# Designing a minibinder for a Chromatiaceae nucleotidyltransferase

How can a small helical protein grip a surface where aromatic rings sit among acidic and basic side chains? It must cover the oily parts while replacing the water around the charges with suitable partners. The target here is a predicted nucleotidyltransferase from Chromatiaceae. All structures and outcomes come from computation, with none measured in an experiment.

Target sequence: MAHPHPQSSSRASRGKTATQCPFDYSRLKARWAEQRQESANLSECLLDQVEREGAAVFSRYHATRAIAFGSLVEGRVHPRSDIDLVVLGTDPTDYWALRRDLEETIGRPIDLHTESDDARFVAKAIDRGKVIYAA

Starting binder: MSLEERLEEALEKYGNIIDNPEFMKLLQAVSREKGKEVYDYFKRSGRPVTESDRRKLMLFFRKLLERA

Structure prediction before any mutation:
Amino acid sequence: MAHPHPQSSSRASRGKTATQCPFDYSRLKARWAEQRQESANLSECLLDQVEREGAAVFSRYHATRAIAFGSLVEGRVHPRSDIDLVVLGTDPTDYWALRRDLEETIGRPIDLHTESDDARFVAKAIDRGKVIYAA
Amino acid sequence: MSLEERLEEALEKYGNIIDNPEFMKLLQAVSREKGKEVYDYFKRSGRPVTESDRRKLMLFFRKLLERA
């Protein structure tokens, strides 16, 4: 008279209560292995979205390359994370229009960097980032 | 005092860019079109200008001045 693990069902219900409150990250940390995977999955989905939806904007502004970096590439995003981008080849006098159009298209705040930013910072971001657009 | 020095002073003095009349005057003097783009961006946000935003605004205005 065997049944296949009724006690695994009771453990599943315990997991549900730990993860439902968005501001209770201490309970989410108790499940850190699963949460790291969830952040990585979210980061991958968001990166794909930025790559897909950003392409028309990068093209419109004549970008030569766009590079994502930071938490997005490192697999550490959370629901309110900004998107860190380096965008190269655009006219610096279009900066605020480009930032607006990216934010409107993607639906998230963009921390937008270009060649005009600190050269050491930009070089490091490019080295550690992922190219998401190339003309 | 140069236009660039006045812009730096205005950006350091005020927290919310759209409530800064001296900054908006200087911006429109450089470019009415580009001034409108900046105003509309920060009006949509409603948040104070960050230190990062200030640096990007100064870089932006230097490029506008180079073309004026």

The binder has 68 residues and meets the target through helices 3 and 4. Every edit is in the binder, and residues numbered 91 or higher belong to the target. Each mutant is made from, and compared with, the best design so far.

## Mutant 1

E37 grazes T93 and A97, K63 rests on P92, and Y41 lies against W96 and R100 while hydrogen-bonding to R99 and E103. What is the predicted impact of E37N/Y41F/K63G on binding?

It falls sharply, and no reliable complex emerges. Glycine and asparagine are poor helix formers and may unsettle both contact helices.

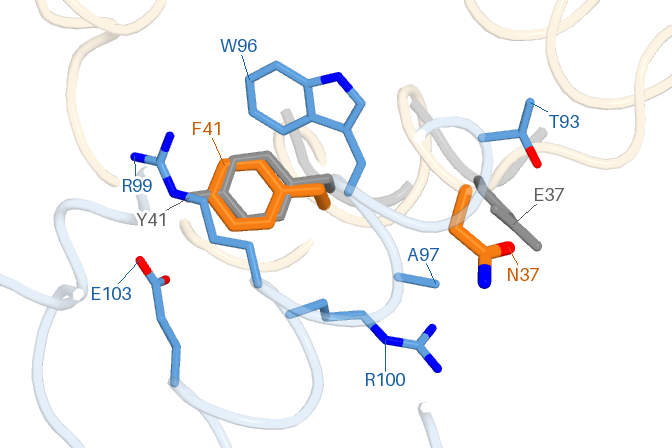
Y41F and E37N near W96, R99 and E103, with old side chains gray, new ones orange and target residues blue. Dashes in these pictures mark polar contacts in a single prediction; the discussion ignores those that don't recur across predictions.

## Mutant 2

Y41 spans W96 to E103, D53 pairs with R99, and K56 reaches past Y95 and W96 to D117. Would Y41H/D53N/K56R be expected to beat the best design so far?

Probably not; they would be even. H41 loses the tyrosine's hydrogen bonds, but N53 still bonds to R99, and R56 pairs with both D111 and D117. Gains and losses may cancel.

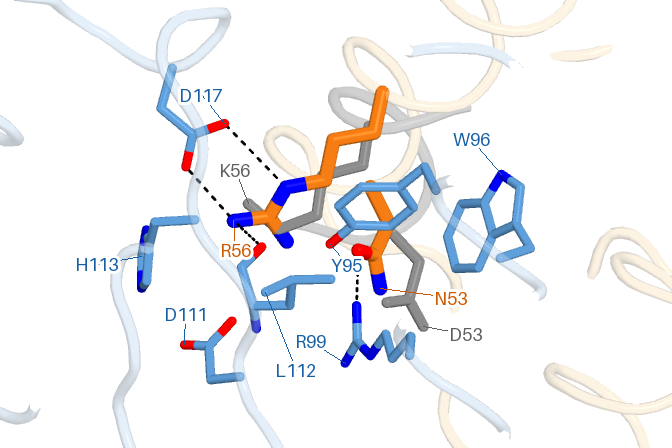
K56R and D53N near R99, D111 and D117.

## Mutant 3

R44 skims R100 and E104, L57 presses on W96, and R67 engages D91 and T93. Could R44Y/L57K/R67S boost predicted affinity?

No, it likely reduces it greatly. The binder shifts, and although Y44 bonds to E103, K57 and S67 lose touch with the target. Lysine probably makes a poor substitute for leucine against the tryptophan ring.

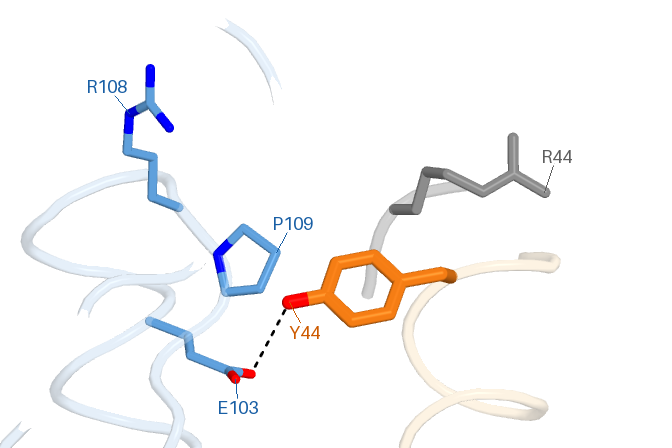
R44Y with E103, R108 and P109, the earlier binder overlaid on the mutant's pose.

## Mutant 4

S52 only brushes D111, D53 pairs with R99, and R54 has no lasting partner. True or false: S52H/D53E/R54K weakens predicted binding.

False; it strengthens it, and these edits carry forward. H52 lies against H113 and hydrogen-bonds to D117, while E53 keeps the salt bridge and leans on W96. K54 stays unengaged. The longer side chains at 52 and 53 plausibly cover more of the site.

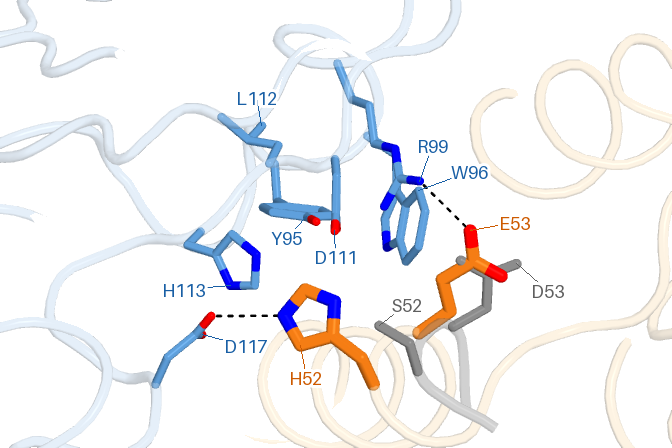
D53E and S52H near W96, R99, H113 and D117.

## Mutant 5

K34 bonds to the T93 backbone and pairs with D94, R44 pairs with E103, and K56 reaches T114, S116 and D117. Would dropping K34H/R44N/K56S from a panel mean missing a better binder?

No; predicted binding declines steeply. H34 merely touches T93, S56 touches Y95, and N44 disengages. Removing positive charges from around the target's acidic residues is the likely cost.

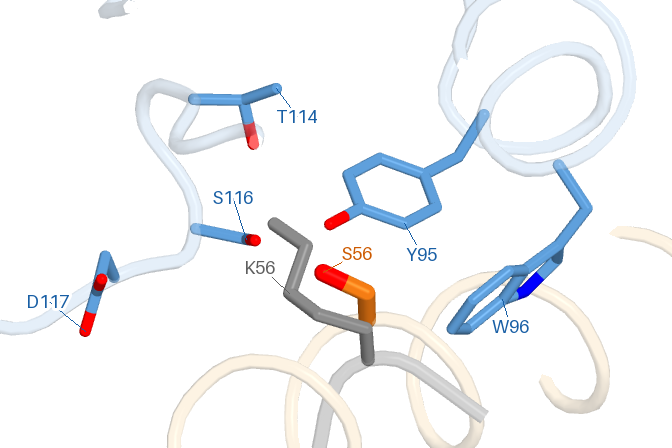
K56S near Y95, W96 and D117.

## Mutant 6

E53 pairs with R99, K63 rests on P92, and R67 engages D91 and T93. Is predicted binding gained or reduced with E53Q/K63E/R67A?

Reduced. E63 finds a hydrogen bond to S116, but Q53 and A67 hardly reach the target, and H52 lets go of H113 and D117. The losses together may outweigh the gain.

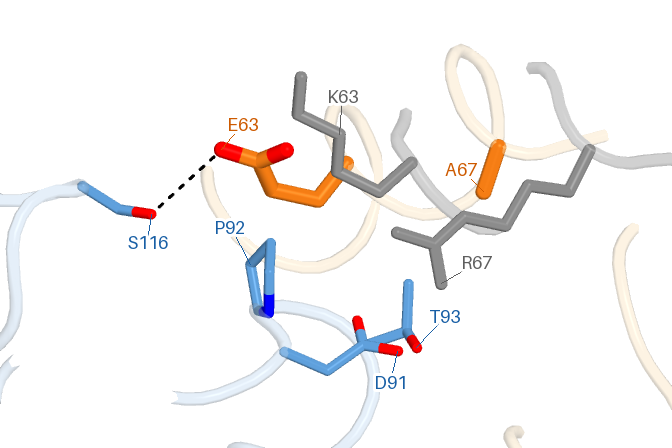
K63E and R67A near D91, P92, T93 and S116.

## Mutant 7

R44 pairs with E103, loop residue R47 sits near the similarly charged R99, and L57 presses on W96. How does R44L/R47M/L57D affect predicted binding?

It drops drastically, with no dependable placement of the binder. Any relief from removing R47 is probably overwhelmed by losing a salt bridge and putting aspartate where leucine covered W96.

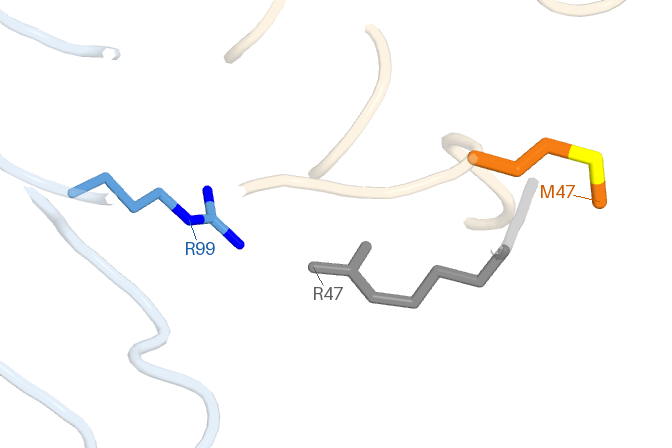
R47M near R99, with the mutant overlaid on the earlier pose.

## Mutant 8

K13 and E33 make no lasting target contact, and L59 grazes P92 and S116. If built, would K13N/E33K/L59E be expected to bind better?

Probably not; it would tie. N13 and K33 stay unengaged. E59 touches P92 and hydrogen-bonds to S116, but repulsion from nearby D117 may offset that.

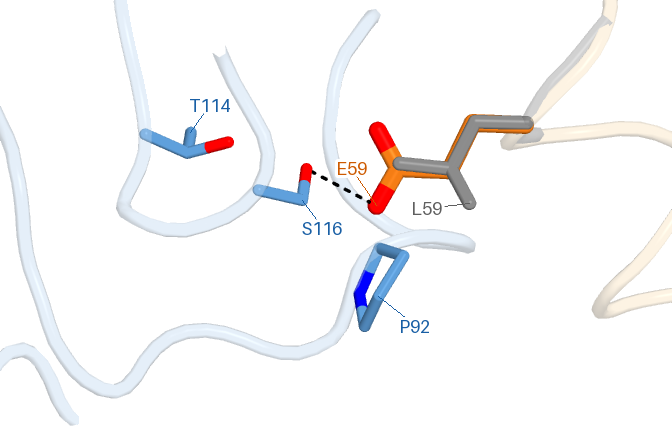
L59E near P92, T114 and S116.

## Mutant 9

L7 in helix 1 and G35 in helix 3 have no target partner, while K63 rests on P92. Could L7F/G35A/K63A raise predicted affinity?

Yes, it likely does, and the edits carry forward. A63 still meets P92, and neither F7 nor A35 engages the target. The contacts explain little, though alanine in place of glycine may steady helix 3.

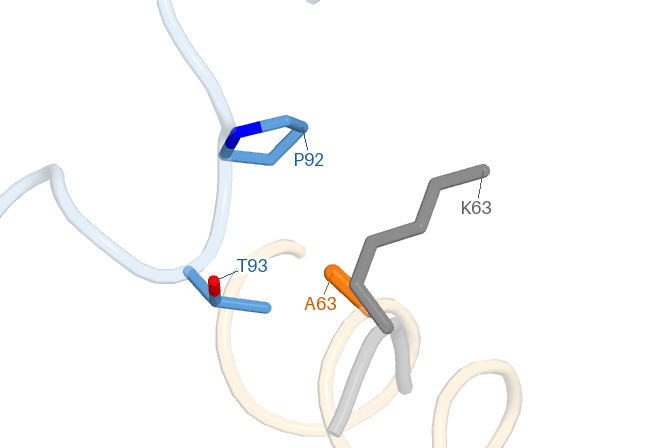
K63A near P92 and T93.

## Mutant 10

Y14 and S45 have no target partner, and L59 lies against S116. True or false: Y14N/S45K/L59E makes a weaker binder in the model.

False; it makes a stronger one, and the edits carry forward. K45 pairs with E103, E59 and K56 bond to S116, and N14 stays unengaged. Since L59E brought no net gain in mutant 8, the new salt bridge may contribute, but nothing isolates it.

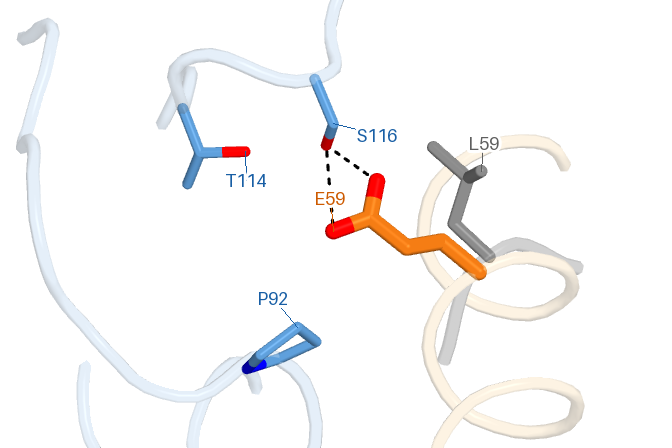
L59E beside P92, T114 and S116.

## Mutant 11

E37 skims T93, A97 and R100, Y41 spans W96 to E103, and K45 pairs with E103. Would skipping E37Q/Y41N/K45E mean missing a better binder?

No, it is predicted to bind about the same. Q37 meets A97, and N41 bonds to R99 and the W96 backbone. E45 loses the salt bridge, which is therefore either modest in value or compensated here.

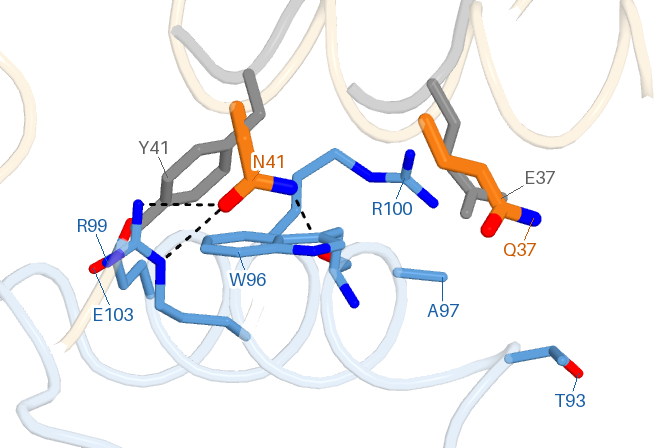
Y41N and E37Q near W96, A97 and R99.

## Mutant 12

K34 pairs with D94, K56 pairs with D117, and L57 presses on W96. Does K34E/K56E/L57F gain or lose predicted binding?

It loses heavily, and no credible complex forms. Both charge reversals put glutamate where it would face aspartate, so repulsion is the likely cause.

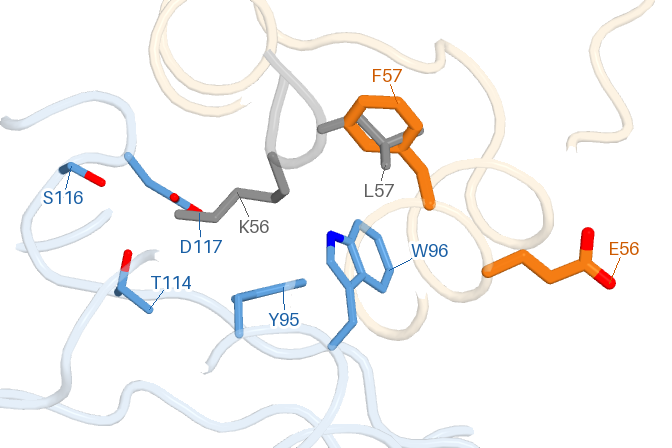
K56E and L57F near W96 and D117, with the mutant overlaid on the earlier pose.

## Mutant 13

V38 touches W96, E53 meets W96 and R99, and R67 engages D91 and T93. What does V38T/E53D/R67N do to predicted binding?

It is essentially unaffected. D53 retains both partners, while T38 and N67 only graze W96 and T93. The salt bridge to D91 appears dispensable in this setting.

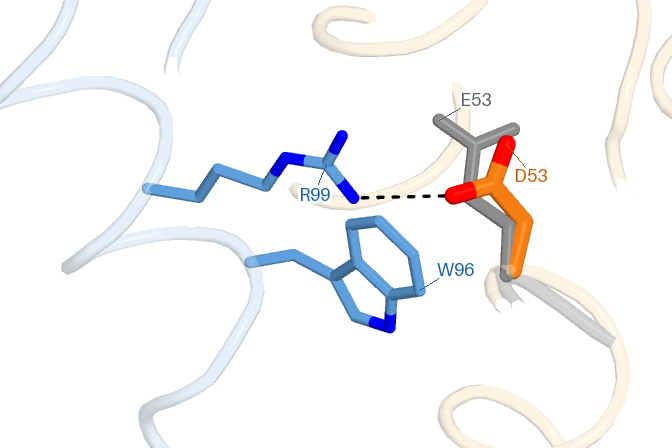
E53D near W96 and R99.

## Mutant 14

E37 skims A97 and its neighbors, Y41 bonds to R99 and E103, and K56 pairs with D117. Would E37M/Y41D/K56Y be expected to outdo the best design so far?

Probably not; it would fall short. M37 covers W96 and A97, and D41 pairs with R99 but sits near acidic E103. Y56 contacts Y95 and the stretch from H113 to D117 extensively, yet may be unable to replace lysine's charge.

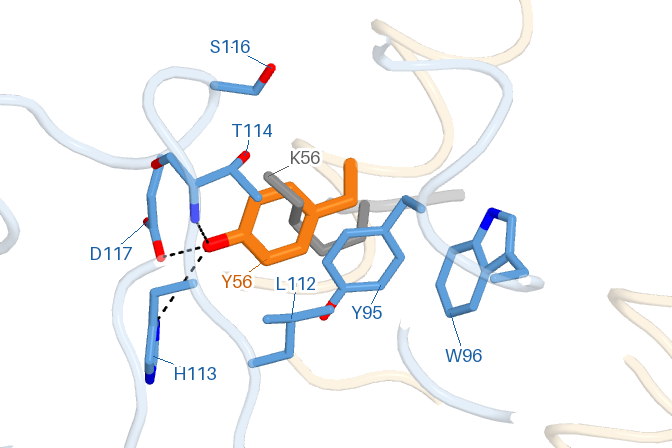
K56Y near Y95, H113 and D117.

## Mutant 15

R44 pairs with E104, L57 presses on W96, and F60 covers T93 and W96. Could R44V/L57M/F60Q improve predicted affinity?

No, it likely lowers it severely. The binder docks differently, and none of the new side chains holds the target. Losing the phenyl ring and reshaping position 57 probably dismantles the hydrophobic seat for W96.

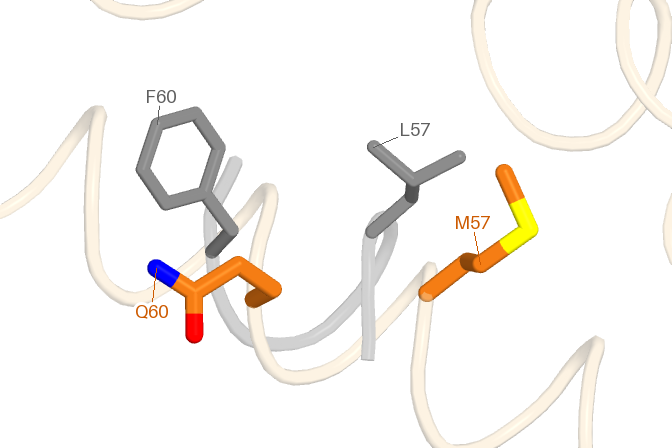
F60Q and L57M, with the earlier binder overlaid on the mutant's pose and no target residue within drawing range.

## Mutant 16

H52 bonds to H113 and D117, E53 meets W96 and R99, and A63 rests on P92. True or false: H52K/E53D/A63K weakens predicted binding.

True. K52 pairs with D111 instead, D53 keeps only R99, and K63 still touches P92. K56 and E59 also lose their bonds to S116, suggesting a looser hold on this target loop.

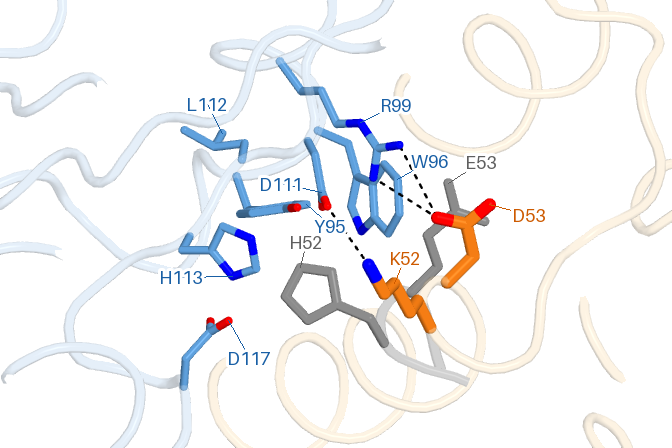
H52K and E53D near R99, D111, H113 and D117.

## Mutant 17

E37 skims A97 and R100, E53 pairs with R99, and A63 rests on P92. Would leaving out E37D/E53K/A63M mean missing a better binder?

No, predicted binding is about level. D37 pairs with R100, and M63 meets T93. K53 brings positive charge near R99, but its contact with W96 and the new salt bridge at 37 may compensate.

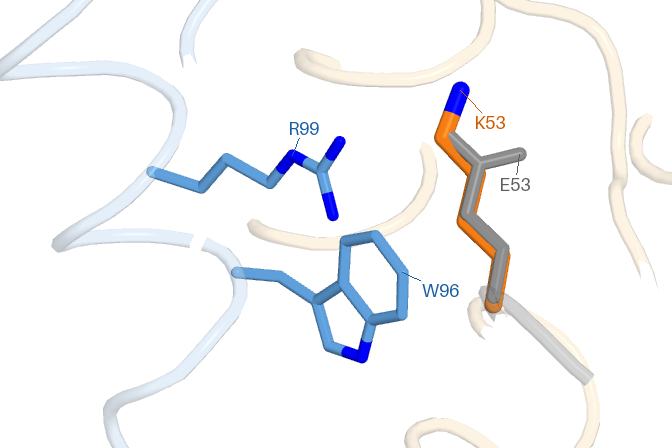
E53K near W96 and R99.

## Mutant 18

Y41 bonds to R99 and E103, L57 presses on W96, and E59 bonds to S116. Is predicted binding gained or reduced with Y41F/L57F/E59I?

Neither. F41 covers the same residues without hydrogen bonds, F57 stays on W96, and I59 touches S116. Preserved packing seems sufficient, which suggests that Y41F and L57F did not by themselves cause the losses in mutants 1 and 12.

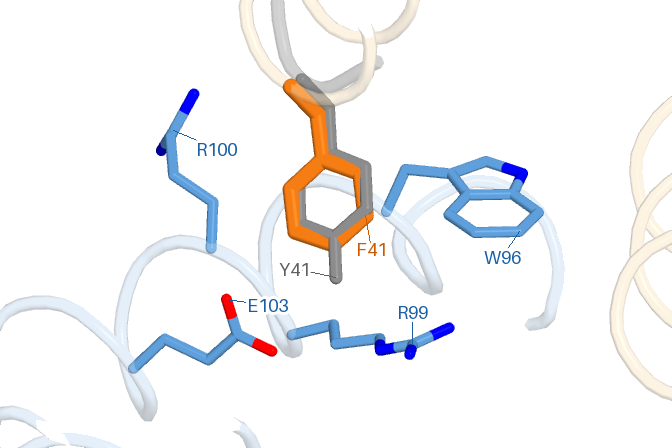
Y41F near W96, R99, R100 and E103.

## Mutant 19

E4 has no target partner, E53 meets W96 and R99, and E59 bonds to S116. What is the predicted effect of E4K/E53D/E59L?

Binding decreases. K4 stays unengaged, D53 keeps R99 but leaves W96, and L59 touches S116 without bonding to it. Similar edits were tolerated in mutants 13 and 18, so the contacts give no clear single cause.

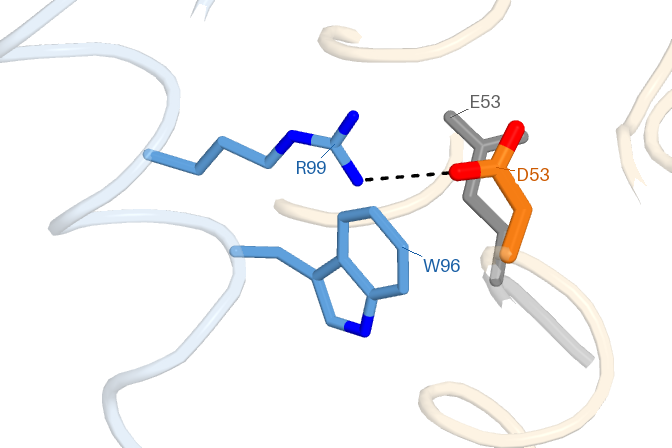
E53D beside W96 and R99.

## What this target wants

The best design overall is mutant 10, which combines S52H/D53E/R54K, L7F/G35A/K63A and Y14N/S45K/L59E. It is predicted to bind far better than the starting design, with a confidently modelled interface.

Final binder: MSLEERFEEALEKNGNIIDNPEFMKLLQAVSREKAKEVYDYFKRKGRPVTEHEKRKLMEFFRALLERA

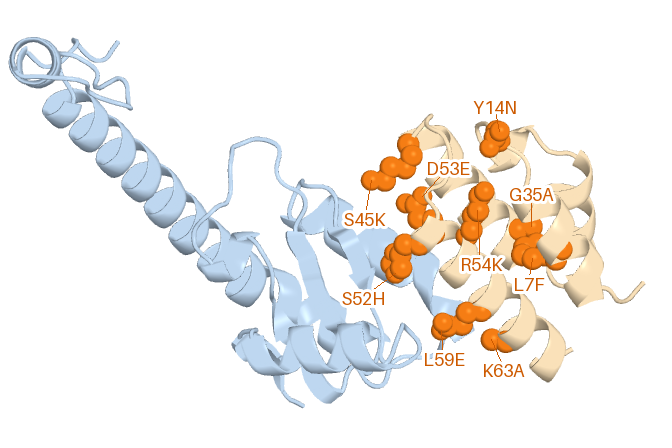
The final complex, with the target pale blue, the binder pale orange and side chains that differ from the start as orange spheres.

The predictions favor a hydrophobic seat for the target's W96, built from the binder's V38, Y41, F42, L57 and F60, with L64 against T93. Position 57 accepts leucine or phenylalanine, and position 60 appears to suit an aromatic ring. Around this core they favor lysine at 34 facing D94, a positive side chain at 56 facing D117, and histidine at 52 against H113.

Glutamate at 53 suits W96 and R99, and basic residues at 44 and 45 complement E104 and E103. Positions 41, 45, 53, 59 and 67 nevertheless each accept quite different side chains in some combinations.

The predictions argue against charge at 57, a polar residue at 60, acids at 34 or 56, and glycine within the contact helices. Because the edits always came in groups, these preferences remain inferences.